User: The target is large ribosomal subunit protein bL9 from Bacillota.

Target sequence: MKVILLTDVKGMGKKGDLLEAKDGYARNYLLPRELAMEATPSNLRELDHQNAAKDKKEIKALEKAEALKNKMEKEVLEMKVKAGEAGRIFGSVTAMDISTGLKRLGYNVDKKRIVLEHPLKTLGEHEVKLKLHPQVQAKIRLLLVGEE

Starting minibinder: SSEEPEKLVELARKASPKGVVYIMLRLLYAERAGVKLSPEGQKALLEIAKILSEKVPDKDIEKNIKSLFPGISDSDAHSRSAALNRFVYMVLNQ

Predicted complex (target, then binder):
């Protein structure tokens, strides 16, 4: 008998899983205890309807992240920094500094989403990777220019 | 999707296992968005579900989802795999 789990069942599967169960086990244990329901077309359709709102939210979040990626990747994003000699930055530019600079440009990106192996130490163009969403990564071009 | 159903079926026949999983996920999202399929679209949906079942064992759907969406959590990958498995079963057993 094909069933859909209504809760996690150890040794069998997780909530929402479609799987084959022995008829006796399903009829005498799973169904009476509401641990599963029969995988009828009606039950499958109703379950999908209940999940629709969650999926719509995830689709919107993904679309929003992709739109942000496209917008940020279309241009070079300029930040003013204090510079020393020969194009070297006075100190360094960290993920925190990039987050602050992006916010001033109208982009709200948390420092935890900025992939930076080493703080930036030179003026000019740098490629910086942003984790805008679990499925969306942007490679932005950041131009560090000296203050005068 | 607004493309012809026959072109989508042909795309699914030529696609990798990962490609067929992606096509079927897009069809699931369209269904949940309330898109009504023409009779030709319903026939195409059935054919693509058969192609998916032939190309991808149910146990392999989750790993294909992880490959399609790098950085997806195990929980989210499992949830999407379960939703896709239920959708395919419903389509094949109408």

Expert: Every structure and outcome here is a computed prediction, not a laboratory measurement.

User: What does L28->Y do in the binder's second helix?

Expert: It is predicted to be tolerated, with no clear gain. L28 grazes target D48, and tyrosine only grazes target D55 instead. The starting design stays.

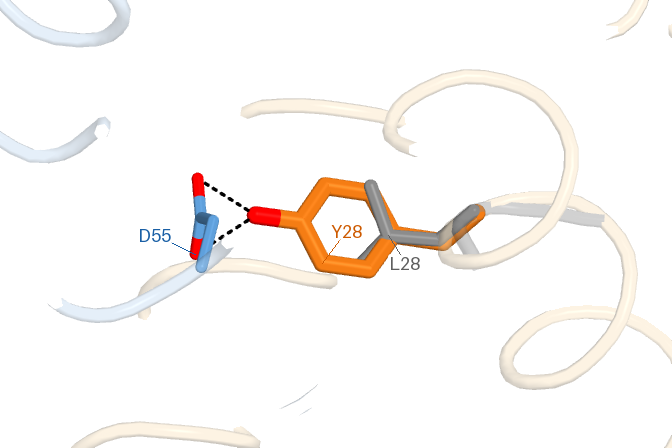
L28->Y near target D55, with the old binder overlaid on the new pose (old side chain gray, new orange, target blue). Only one of the repeated predictions is pictured each time, with dashes for its possible hydrogen bonds; the text counts only contacts that most of the models share.

User: What about L28->V/E31->Y in that helix?

Expert: Predicted affinity is about the same, so neither is kept. Valine has no steady partner, and Y31 merely brushes target R45 and D48, much as E31 brushes D48.

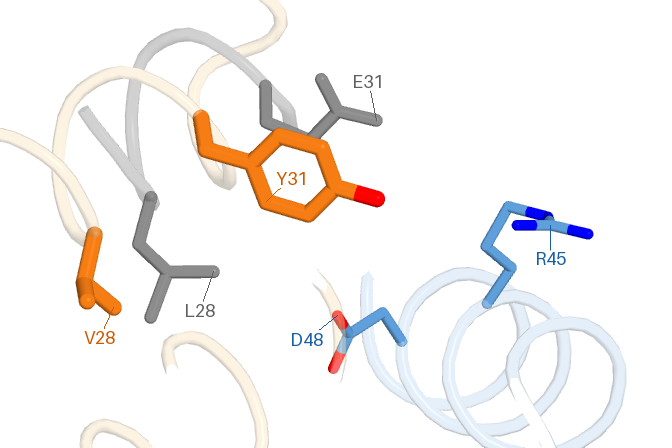
L28->V/E31->Y beside target R45 and D48.

User: And R32->E?

Expert: This variant is predicted to bind more weakly. Binder R32 lies against target D48 and D55 and forms salt bridges with them. Glutamate would probably repel these acids, though the variant has no reliable pose to confirm it.

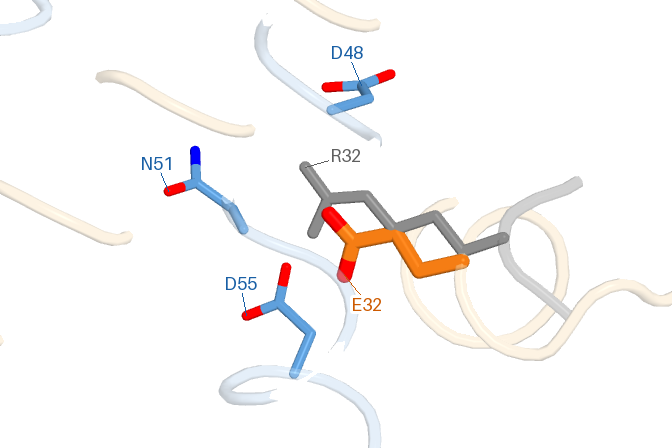
R32->E with target D48, N51 and D55.

User: How does R32->E/Y89->W fare?

Expert: It is expected to reduce affinity. Besides reversing the charge, it enlarges Y89, which rests against target K2, L18, A39 and L44 from the binder's fifth helix. The pose is uncertain, and tryptophan's own effect is unclear.

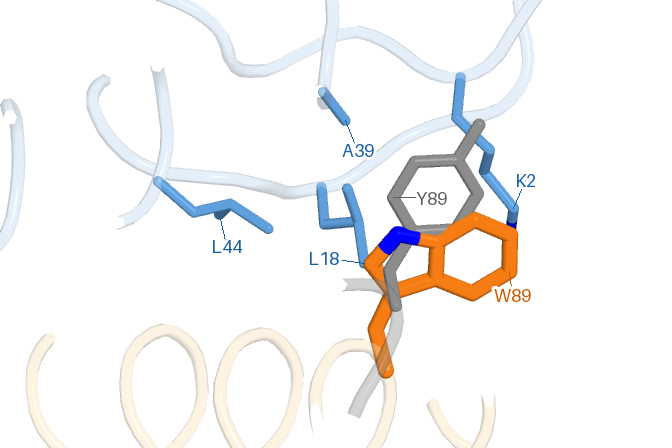
Y89->W among target K2, L18, A39 and L44.

User: What happens with F69->Y/Y89->R?

Expert: The variant is predicted to bind far worse, with no dependable pose. Binder loop residue F69, originally against target Q135, gains a hydroxyl, while position 89 trades its ring for a charge. Arginine may suit the nonpolar patch beside target K2 poorly, but either substitution could be responsible.

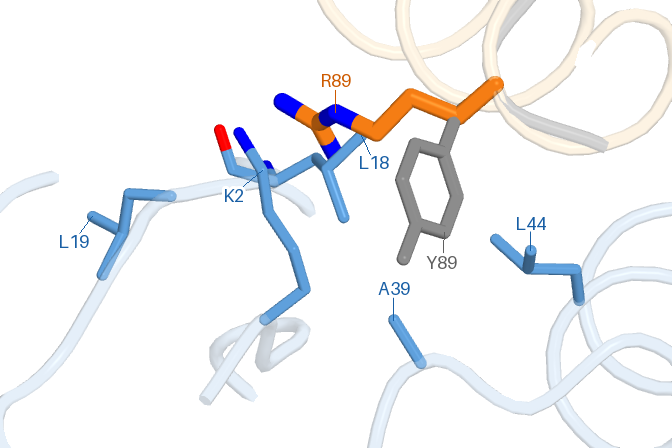
Y89->R overlaid on the earlier design's pose, with target K2, L18, L19, A39 and L44.

User: And R86->G/M90->W, in helix 5?

Expert: The calculation strongly disfavors it and cannot place the binder confidently. R86 ordinarily lies along target I4, L44 and L47 and hydrogen-bonds to the G16 backbone, while M90 meets target L44 and R45. Glycine removes a long side chain and may loosen the helix, and tryptophan may crowd the surface.

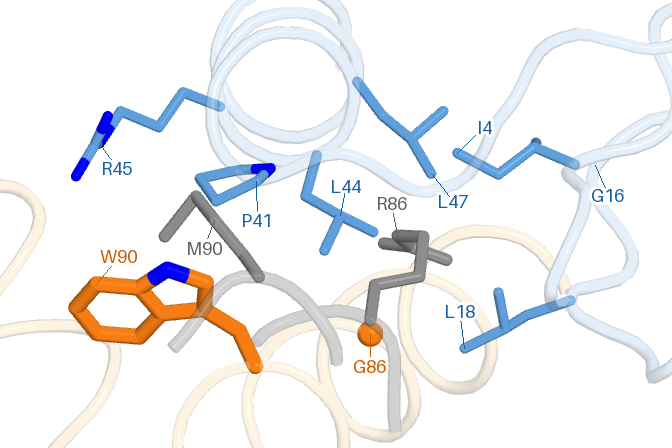
R86->G/M90->W with target I4, G16, L44, R45 and L47.

User: What does L28->R do?

Expert: It is predicted to bind more tightly. Where leucine only skims target D48, arginine forms a salt bridge with target D55, although binder M90 loses target R45. Since the tyrosine and valine variants bring no gain, positive charge seems to matter. This becomes the best design so far.

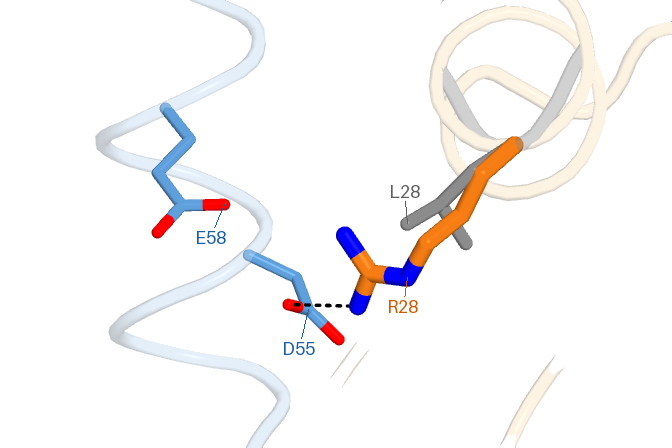
L28->R near target D55 and E58, with the old binder overlaid on the new pose.

User: From there, what about G71->D/A82->S?

Expert: The pair is expected to enhance affinity and is carried forward. In helix 5, A82 scarcely reaches target G16 and D17, whereas serine hydrogen-bonds to their backbones and to the D17 side chain. Loop position 71 has no steady contact before or after. The new hydroxyl is a plausible cause, but no variant isolates it.

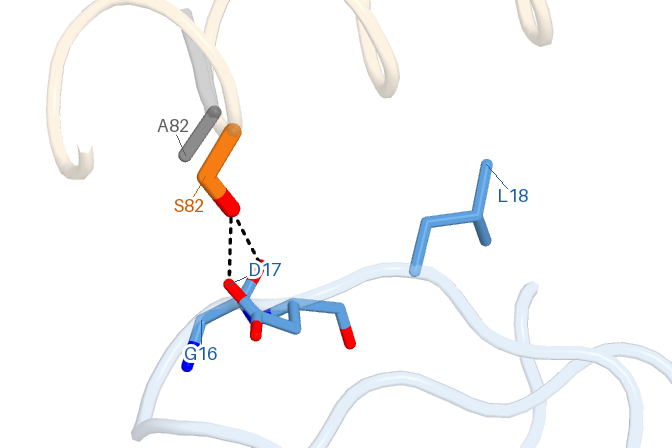
A82->S beside target G16, D17 and L18.

User: And R28->A?

Expert: It is predicted to be very damaging. Alanine loses the salt bridge to target D55, and binder R32 loses a hydrogen bond to the target's D48 backbone. This supports the case for a long, positive side chain here.

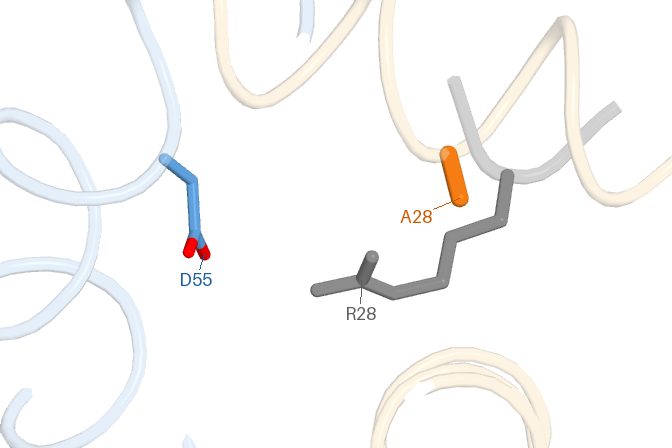
R28->A with target D55.

User: How about Y22->R, in helix 2?

Expert: It is predicted to be tolerated, leaving the best design so far unchanged. Tyrosine's faint contact with target Q135 disappears, and arginine finds no lasting partner. Binder Y29 exchanges packing against target L62 for a hydrogen bond to E58.

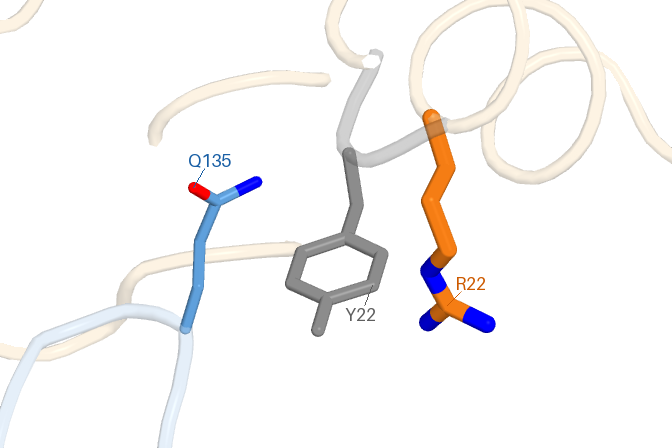
Y22->R near target Q135.

User: What comes of R26->Q/R86->V?

Expert: This variant is predicted to bind far more weakly. Glutamine gives up R26's salt bridge to target E66. Valine still touches target L47 but loses I4, L44 and the hydrogen bond to G16, presumably because it is short and nonpolar. Either substitution could dominate.

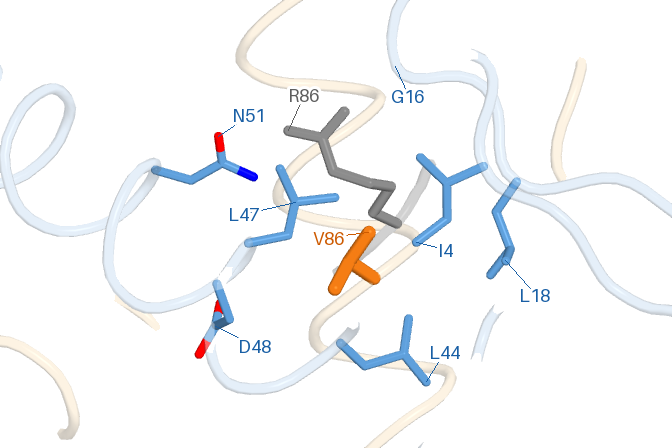
R86->V with target I4, G16, L44 and L47.

User: And Y22->R/A83->R?

Expert: The calculation favors it, making it the best design so far. In helix 5, A83 has no steady contact, but arginine reaches across target N51 and K54 to form salt bridges with D55 and E58. R22, like tyrosine, only grazes target Q135. Because Y22->R alone is neutral, A83->R probably drives the gain. Among other shifts, binder R28 adds a salt bridge to target D48, and binder S82 loses its hydrogen bond to target G16.

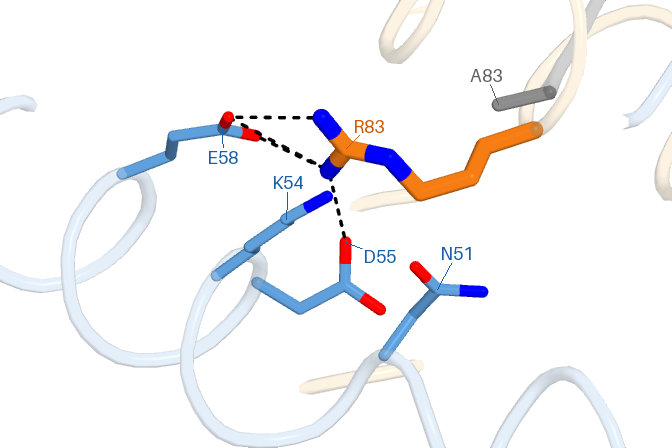
A83->R with target N51, K54, D55 and E58.

User: What about R32->H/N85->Q?

Expert: It is expected to reduce affinity sharply. Histidine hydrogen-bonds to target D48 and D55 but lacks arginine's salt bridges and its bond to the D48 backbone. Binder position 85, in helix 5, only brushes target L18 with either side chain.

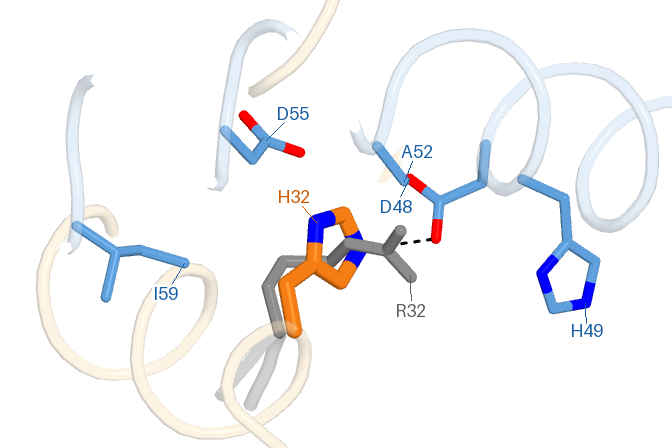
R32->H among target D48, H49, A52, D55 and I59.

User: And R32->H alone?

Expert: It is predicted to bind worse. Hydrogen bonds again replace the salt bridges to target D48 and D55, suggesting that a shorter, mostly neutral side chain cannot stand in for arginine. The milder loss implies that N85->Q adds harm in the pair, though its contacts do not show why.

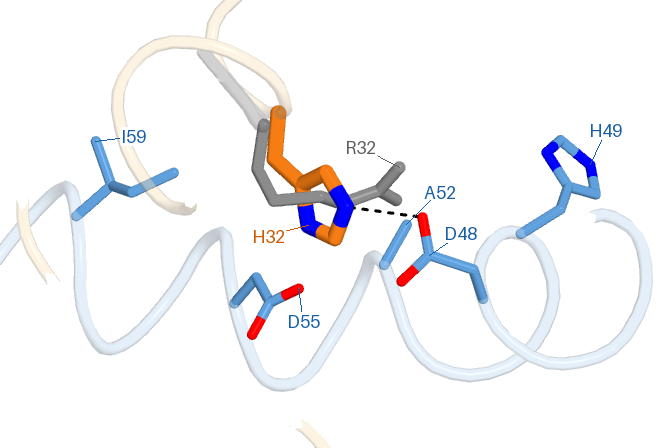
R32->H alone, with target D48, H49, A52, D55 and I59.

User: How does R26->K/N85->Q do?

Expert: It is disfavored by the calculation. R26 pairs with target E66 and hydrogen-bonds to the Q135 backbone, whereas lysine only skims Q135. Q85 remains at the edge of target L18. Arginine's reach may matter beyond its charge, but N85->Q could also contribute.

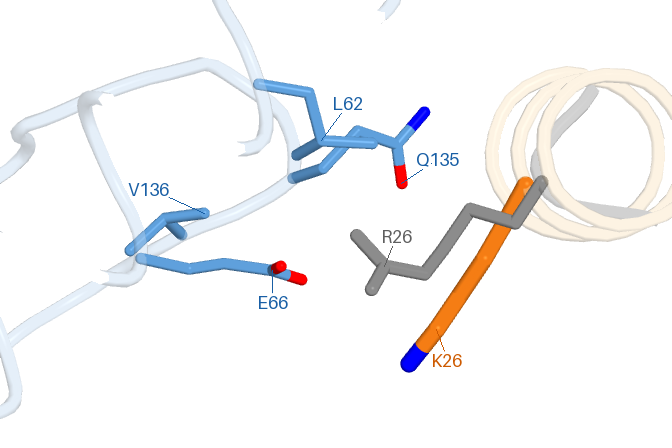
R26->K with target L62, E66, Q135 and V136.

User: What about L25->F/Y29->H, in helix 2?

Expert: The pair is predicted to be damaging. Y29 rests against target E58 and I59 and hydrogen-bonds to E58. Histidine touches I59 and L62 instead, while binder position 25 still just grazes target Q135. Binder A33 and F69 also lose target I59 and Q135, respectively. These losses may explain the result, without singling out either substitution.

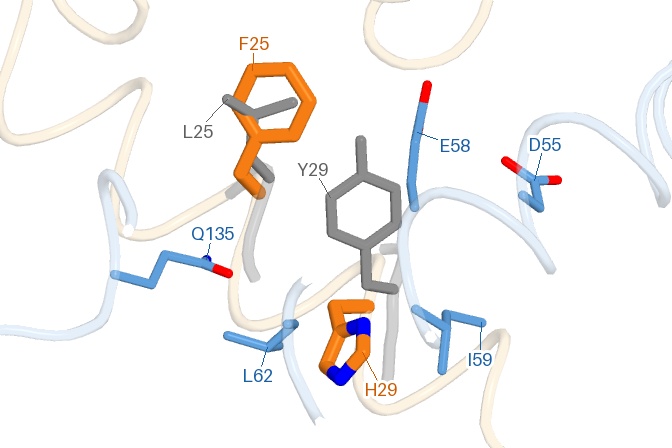
L25->F/Y29->H with target D55, E58, I59, L62 and Q135.

User: And S79->Y/R83->K, in helix 5?

Expert: This variant is predicted to bind more weakly. S79 hardly reaches target K54, while tyrosine lies against N51 and K54 and hydrogen-bonds to N51. Lysine keeps the salt bridges to target D55 and E58 but loses K54, and binder F69 loses target Q135. These mixed changes do not clearly explain the decline.

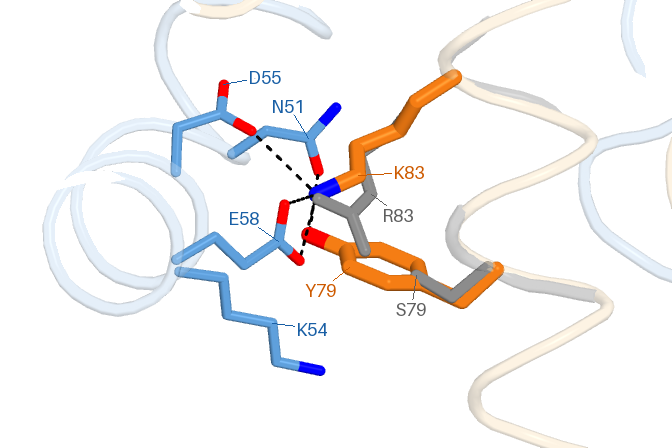
S79->Y/R83->K with target N51, K54, D55 and E58.

User: Which design is best overall?

Expert: The one carrying Y22->R/L28->R/G71->D/A82->S/A83->R, which is predicted to bind far more tightly than the start, in a confidently modelled pose.

Final sequence: SSEEPEKLVELARKASPKGVVRIMLRLRYAERAGVKLSPEGQKALLEIAKILSEKVPDKDIEKNIKSLFPDISDSDAHSRSSRLNRFVYMVLNQ

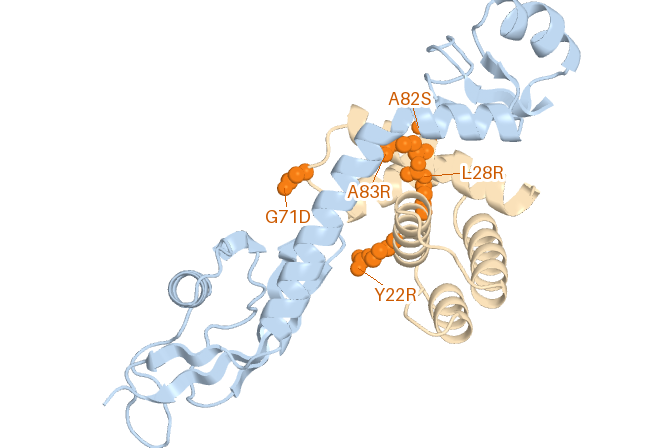
The final complex, with the target pale blue, the binder pale orange and the substituted side chains as orange spheres.

User: What does this target want from a binder?

Expert: The predictions favor arginines facing the target's acidic helical surface. Binder R28 and R32 pair with target D48 and D55, binder R83 with D55 and E58, binder R80 with E58, and binder R26 with E66.

They also favor long or aromatic side chains over the nonpolar patch, where binder R86, Y89 and M90 together cover target I4, L18, L44 and L47. Binder Y29 lies against target E58 and I59, and binder F69 against target P134 and Q135. The polar binder residues H78 and S82 meet the target's K14 to D17 stretch.

The predictions argue against an acid or histidine at binder position 32 and against alanine at 28. Variants replacing binder R26, Y29, R83, R86 or Y89 are also disfavored, even with lysine in place of R26 or R83, though that evidence comes only from paired substitutions.